# Side-chain swaps in a minibinder against a DeoR-like sensor domain protein

The target is the DeoR-like transcriptional repressor C-terminal sensor domain-containing protein from Olsenella sp. oral taxon 809.

Target sequence: MSAAKAILGCSGLSAEEGLTTLVSHETSINALMLERSERHIIVADSGKLGANSSFCYGSPSQVDTLVTDASANPSLLESLLDAGVGTMMRVEVQND

Starting binder sequence: SEEEEERRRRARTIAQLLRALFRHLQPDEVVVTARPDGTVVVSVDDDVVFAGGAGAPYRYASEDEDRFLRGPHLLYRDGDRLEYVFINADFAYD

The predicted pose of the binder on its target:
């Protein structure tokens, strides 16, 4: 099975550890989804940037587009770009 | 509790991120809902194609497109074609 896109979440995305998750059985599923798709979109709120968790499922260079909220730390975004993240969508979000 | 409120807030944030992404990719066809229990639901034309987060079971976008993954799935529209797109449930986890 192959797909044009994978839209994945994470427990953390950092320049050092890449894409990480707390959930061990999601690790191999996420890695397989990256392997079997052409475009990799990561959706992560700004609190996940720079965070690391238990299980790595991918590298920063496997992120074609990061979708995060506009409160993301610019220094963390720059380090992710330097680590190979392709592009970023910074979304203005509202929390009540 | 504060943990429940944080899960709700995170789900609302994730739903807003997904809506922005889908507006960019396929406007008018995808609805994203953040539930109070921290679950994020994605629907296409009133069919739920993903429901996940707080341990909810996975759903498929199209039963005809279910192949080797029975987890989160997606859906799909790329121009005039429907394409299979993977989606994973752990957006709302810590």
């Amino acid at each position: 099975m192959s797909a044009a896109k994978a839209i994945l979440g994470c427990s953390g995305l950092s320049a050092e550890e890449g894409l990480t998750t707390l959930v061990s059985h999601e690790t191999s599923i996420n890695a397989l989804m990256l392997e079997r798709s052409e475009r990799h979109i990561i959706v992560a709120d700004s609190g996940k940037l720079g965070a690391n968790s238990s299980f790595c499922y991918g590298s920063p260079s496997q992120v074609d587009t990061l979708v995060t909220d506009a409160s993301a730390n610019p220094s963390l975004l720059e380090s992710l770009l330097d680590a190979g993240v392709g592009t970023m969508m910074r979304v203005e979000v509202q929390n009540d | 509790s504060e943990e429940e409120e944080e899960r709700r807030r995170r789900a609302r944030t994730i739903a807003q991120l997904l809506r922005a992404l889908f507006r960019h990719l396929q406007p008018d066809e995808v609805v994203v809902t953040a539930r109070p229990d921290g679950t994020v639901v994605v629907s296409v034309d009133d069919d739920v194609v993903f429901a996940g987060g707080a341990g909810a079971p996975y759903r498929y976008a199209s039963e005809d497109e279910d192949r080797f993954l029975r987890g989160p799935h997606l859906l799909y529209r790329d121009g005039d074609r429907l394409e299979y797109v993977f989606i994973n449930a752990d957006f709302a986890y810590d």

All structures and outcomes here are computed predictions; none comes from an assay.

1. L69A/Y84R/N88F is applied to the starting design, the first parent. Binder L69 grazes target L32 and M33, Y84 rests on target M1 and A3, and N88 hydrogen-bonds to target E26 and N30. Predicted binding is essentially unchanged, and the parent stays. Binder R84 keeps the old contacts, while F88 trades side-chain hydrogen bonds for packing against target L8, I29 and M33. Gains and losses may cancel.

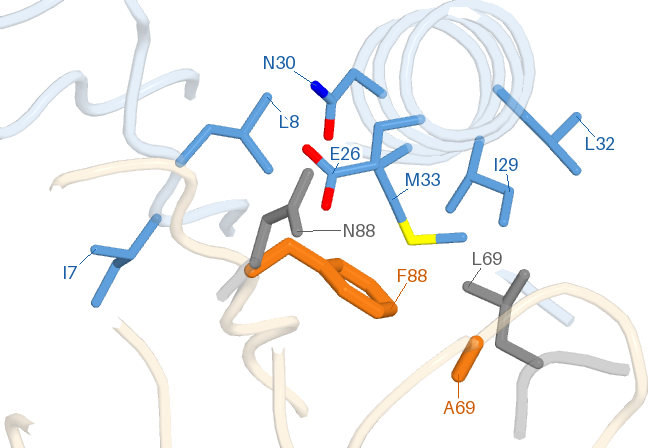
N88F and L69A near target E26, N30, L32 and M33, with old side chains gray, new ones orange and target residues blue. Here and below, any dashes link polar atoms that lie close in one sampled model; the text follows the consensus of the predictions, so the two can differ.

2. L18F/A20K/L21I alters binder helix 1, where L18 touches target V43, A20 target V91, and L21 target I7 and I41. The variant ranks lower and is dropped. It cannot be placed reliably on the target; added bulk, charge or branching may fit this hydrophobic sheet poorly.

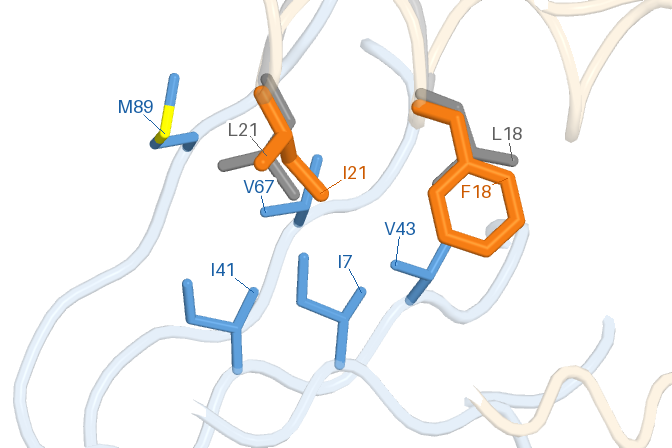
L21I and L18F with target I7, I41 and V43.

3. L18Y/L21I/F91W replaces the same two leucines and binder F91, which lies against target L8, G9 and V43. It underperforms in silico. Binder Y18 reaches target I7, I21 exchanges target I41 for V67, and W91 makes only a backbone hydrogen bond to target K48. Disturbed hydrophobic packing is a plausible cause.

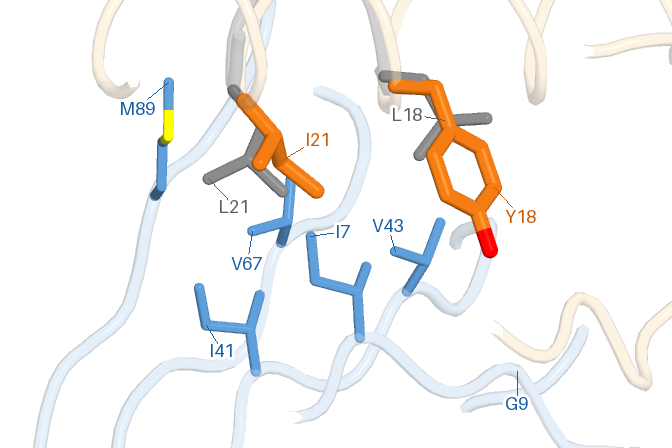
L21I and L18Y facing target I7, I41, V43 and V67.

4. R9P/L18F/F86Y changes binder R9, without steady contact, L18, on target V43, and F86, nestled among target M1, A3, A6, M33 and R36. Predicted binding is reduced. Binder Y86 keeps its strand pairing but shifts toward target L8 and I29. Its hydroxyl may not suit the original pocket, though proline could also distort helix 1.

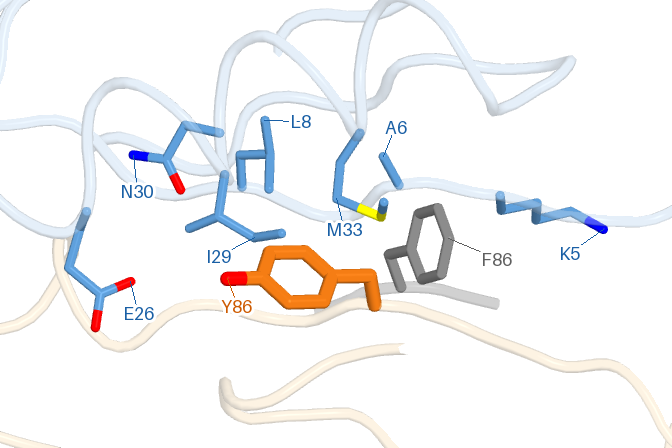
F86Y among target A6, L8, I29 and M33.

5. H24Y replaces a helix 1 histidine that brushes target M89. The design ranks about level with the parent, which is retained. Tyrosine makes the same marginal contact, suggesting that the larger ring finds little more to grip.

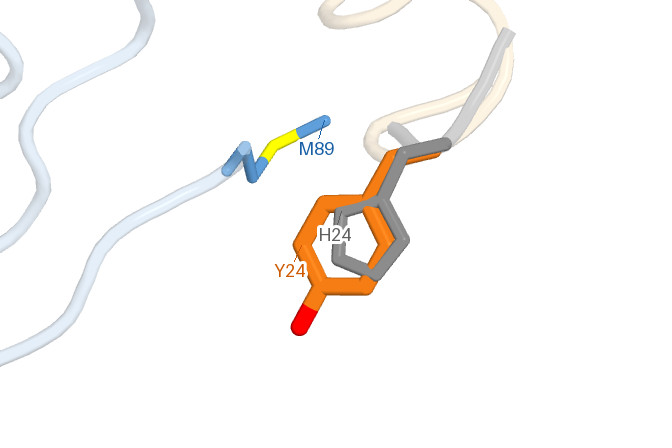
H24Y beside target M89.

6. Q16H/L21Q/D90S changes binder Q16, which contacts target V93 and Q94, L21, on target I7 and I41, and D90, hydrogen-bonded to target T21. It scores far below the parent, with no dependable binding mode. A polar amide facing two isoleucines is a likely liability, although the swaps are not separated.

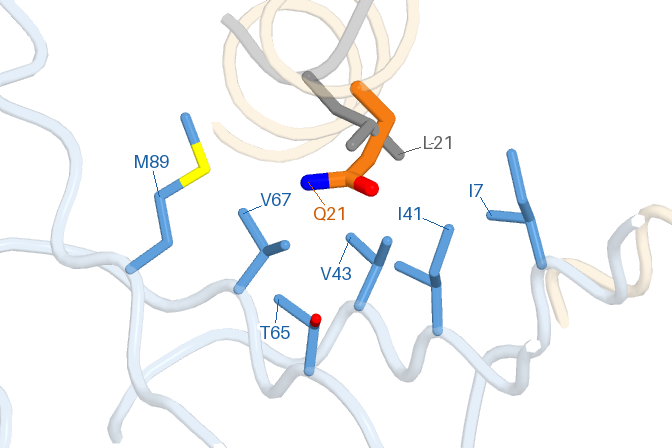
L21Q with target I7, I41 and V67.

7. E65P removes a glutamate in binder helix 3 that only skims target M1. Predicted binding is about the same, and the swap is not kept. Proline has no steady target contact, while binder L69 settles against target M1. The glutamate appears dispensable.

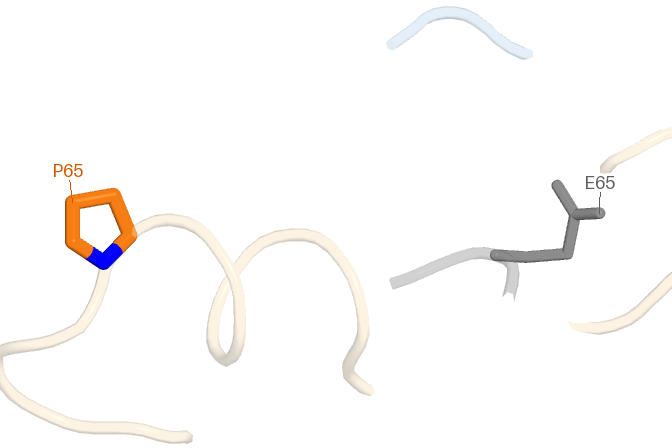
E65P, with the old binder superimposed on the new pose and no target residue close enough to draw.

8. In I14Y/E65P/L82I, binder I14 initially grazes target D45, E65 grazes target M1, and L82 has no lasting contact. The variant outperforms the parent in silico and replaces it. Binder Y14 lies over target V43, A44 and D45 and hydrogen-bonds to D45 and K48, while binder P65 meets target L32. Tyrosine's ring and hydroxyl seem suited to this boundary between nonpolar and charged surface, making it the likeliest contributor, though it is not tested alone.

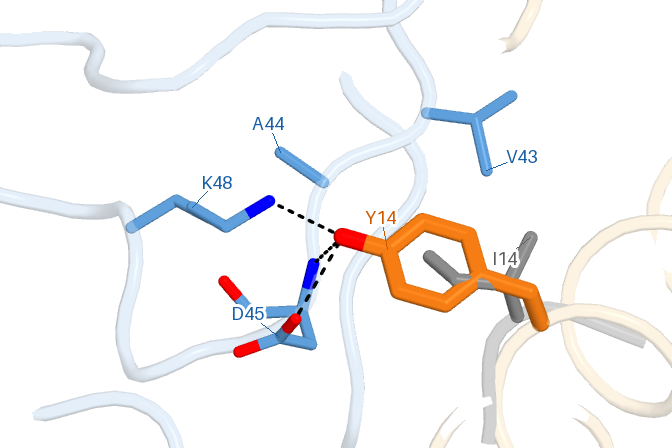
I14Y beside target V43, A44, D45 and K48.

9. V85F enlarges a residue of binder strand 5 that sits against target K5 and I7. The design ranks lower. Phenylalanine touches the same residues, so the contacts offer no explanation; the compact, strand-favoring valine may simply fit better.

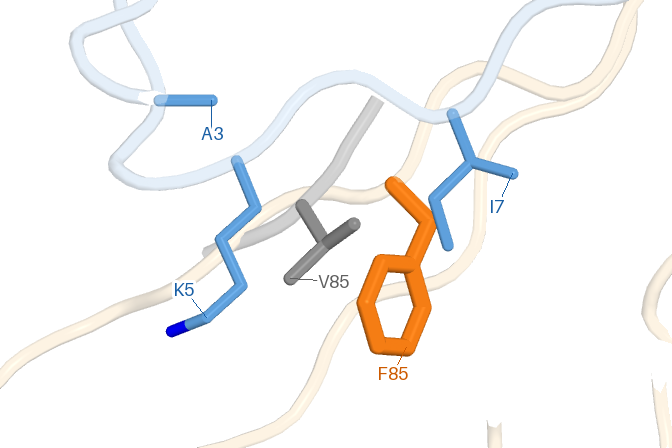
V85F near target A3, K5 and I7.

10. F22L/R59P/F86Y changes binder F22, on target I7, R59, just reaching target H25, and F86, in its pocket by target A3, M33 and R36. Predicted binding is reduced. Binder L22 hardly reaches target I7, Y86 moves toward target L8, and Y14 loses its hydrogen bonds to target D45. The shift of Y86 echoes trial 4, casting suspicion on it without isolating it.

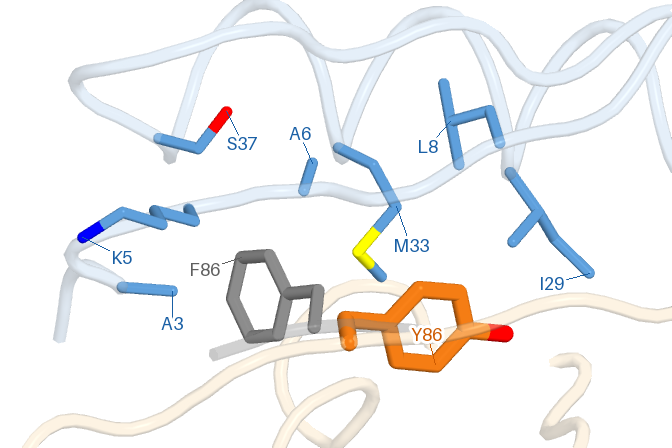
F86Y with target A3, L8 and M33.

11. Q16M/A89M/Y93Q replaces binder Q16, bonded to the backbone of target Q94, A89, loosely near target I7 to G9, and Y93, on target L22 and V23. It scores on a par with the parent and is set aside. Binder M89 packs against target L8, G9 and V43, perhaps offsetting the lost bond to target Q94 and lost contact with target V23.

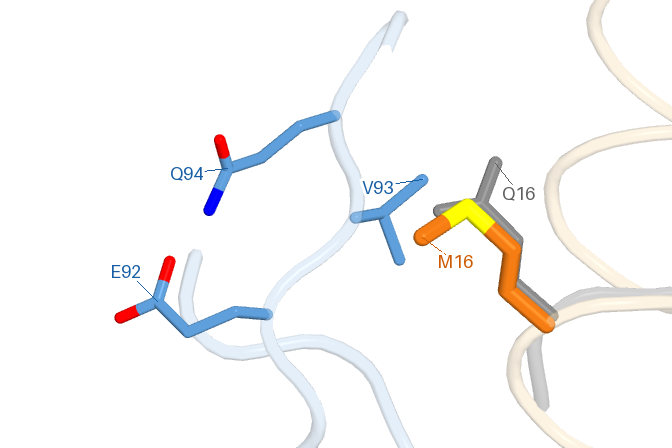
Q16M alongside target E92, V93 and Q94.

12. Y84R changes the strand 5 tyrosine that covers target M1 and A3 and pairs with the backbone of target A4. Predicted binding is improved, and this becomes the parent. Arginine preserves those contacts and adds a hydrogen bond to the backbone of target S2. Its long stem probably substitutes for the ring while its tip supplies a donor.

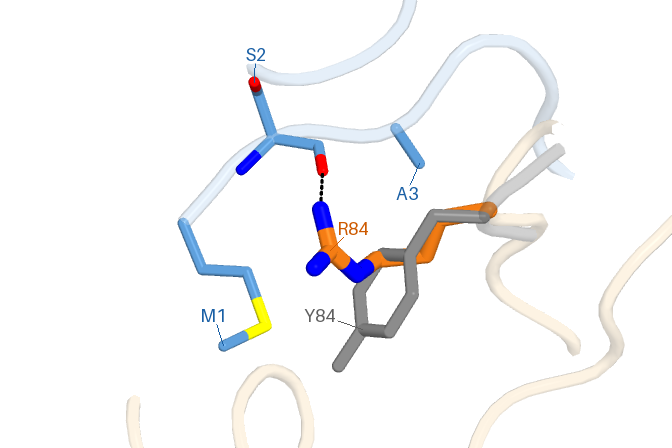
Y84R against target M1, S2 and A3.

13. N88F, now alone, replaces the binder asparagine that hydrogen-bonds to target E26 and N30 and touches M33. It scores below the parent. Backbone pairing survives and the ring meets target I29, N30 and M33, but this apparently does not repay the lost side-chain bonds. Y84R may have masked that cost in trial 1.

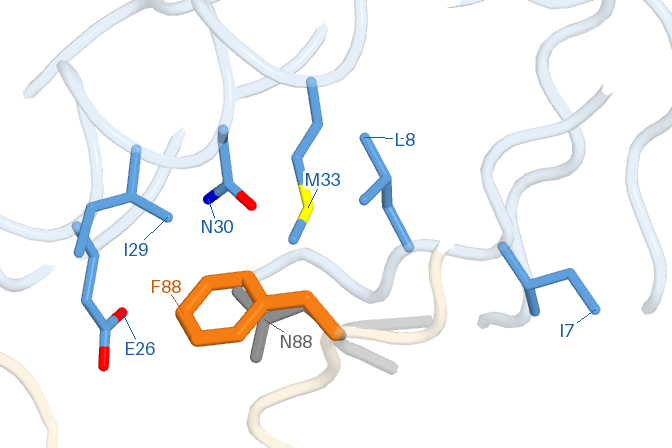
N88F among target E26, I29, N30 and M33.

14. L25Q/Y93F/D94S alters binder Y93, which rests on target L22, V23 and E26 and bonds through its backbone to target S11, along with the lightly engaged binder L25 and D94. The variant underperforms in silico. Binder F93 holds no steady contact, and Q25 and S94 remain peripheral. Release of the binder's tail may account for the decline.

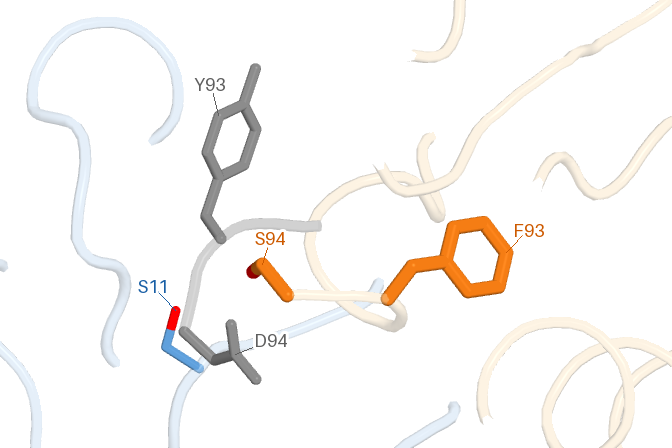
Y93F and D94S near target S11, with the old binder superimposed on the new pose.

15. Y60H/R70K/F86W changes binder Y60, whose backbone bonds to target H25, R70, on target M1, and the pocket residue F86. Predicted binding is roughly unchanged, so the parent stands. Binder H60 disengages, K70 stays on target M1, and W86 keeps every pocket contact except target A6. The pocket seems to accommodate tryptophan.

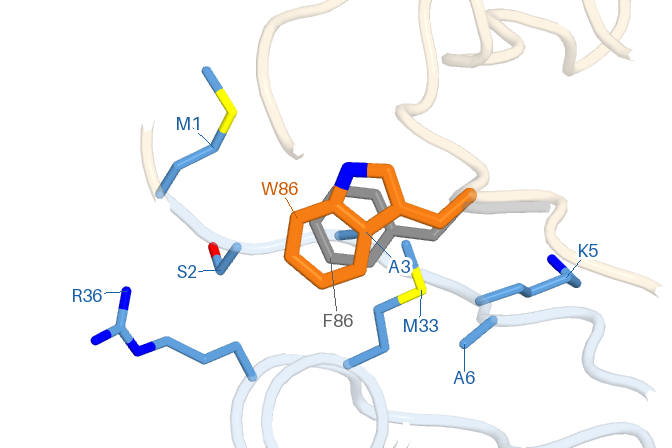
F86W surrounded by target M1, A3, M33 and R36.

16. Y60M/E63L/F86W revisits binder Y60, by target H25, and F86, in its pocket, and also replaces E63, which lacks steady contact. The design ranks higher and becomes the parent. Binder W86 sits as in trial 15, neither M60 nor L63 steadily touches the target, and Y76 gains contact with target K5. These contacts do not clearly explain the gain; an indirect effect through helix 2 is possible.

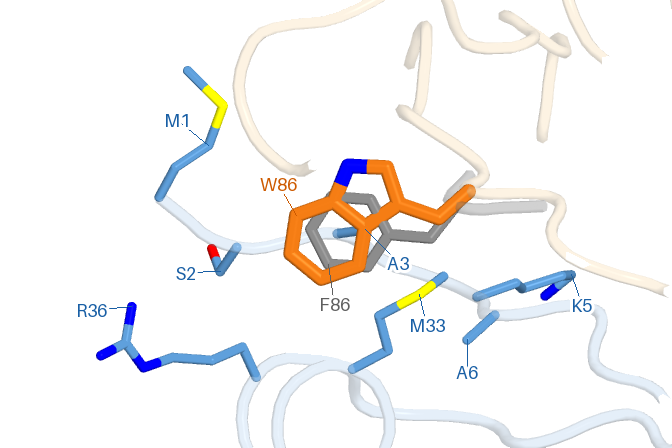
F86W with target S2, A3, K5, M33 and R36.

17. R9Y/Q16M/L21V changes binder R9, now on target N95, Q16, on target V93 and Q94, and L21, on target I7, I41 and V67. It ranks lower and is discarded. Binder Y9 only brushes target N95, and M16 lets go of target Q94. Binder V21 keeps the same partners but, being shorter, may fill the space less well.

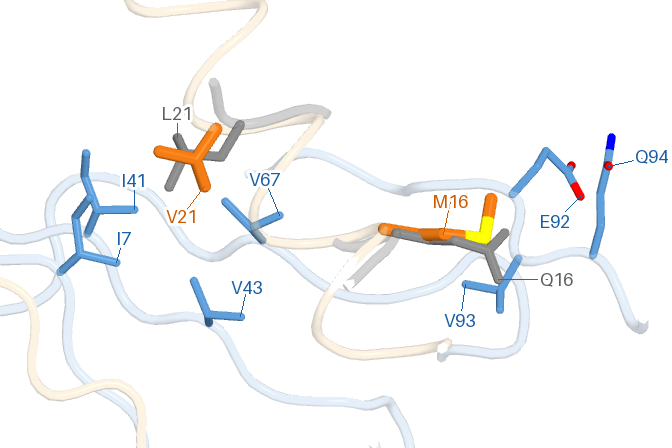
L21V and Q16M with target I7, I41, V67, V93 and Q94.

The best design is that of trial 16, which carries I14Y/Y60M/E63L/E65P/L82I/Y84R/F86W. It ranks far higher than the start, with a confidently predicted interface.

Final binder sequence: SEEEEERRRRARTYAQLLRALFRHLQPDEVVVTARPDGTVVVSVDDDVVFAGGAGAPYRMASLDPDRFLRGPHLLYRDGDRIERVWINADFAYD

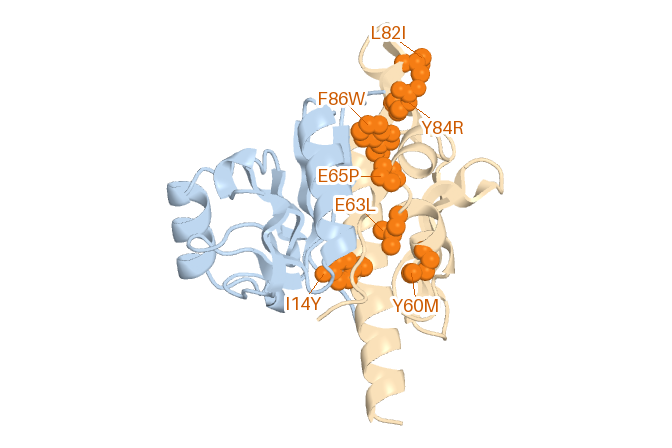
The final complex, with the target pale blue, the binder pale orange and side chains that differ from the start as orange spheres.

The predictions favor a binder that pairs a strand with target residues A4 to G9 and lays a helix across the neighboring hydrophobic sheet. On the binder strand, single swaps support arginine at 84 to reach the target backbone, compact valine at 85, and asparagine at 88 to bond with target E26 and N30. Binder position 86 accepts phenylalanine or tryptophan against target M33 and R36.

On the binder helix, where the evidence comes from combined swaps, the predictions favor tyrosine at 14 beside target D45, leucines at 18 and 21, and alanine at 20. Binder L17 also packs broadly but is never varied, and Y93 appears to help hold the tail against target L22 and V23. The predictions disfavor phenylalanine at binder 85 or 88 and, less certainly, tyrosine at 86, aromatic residues at 18, and polar or β-branched residues at 21.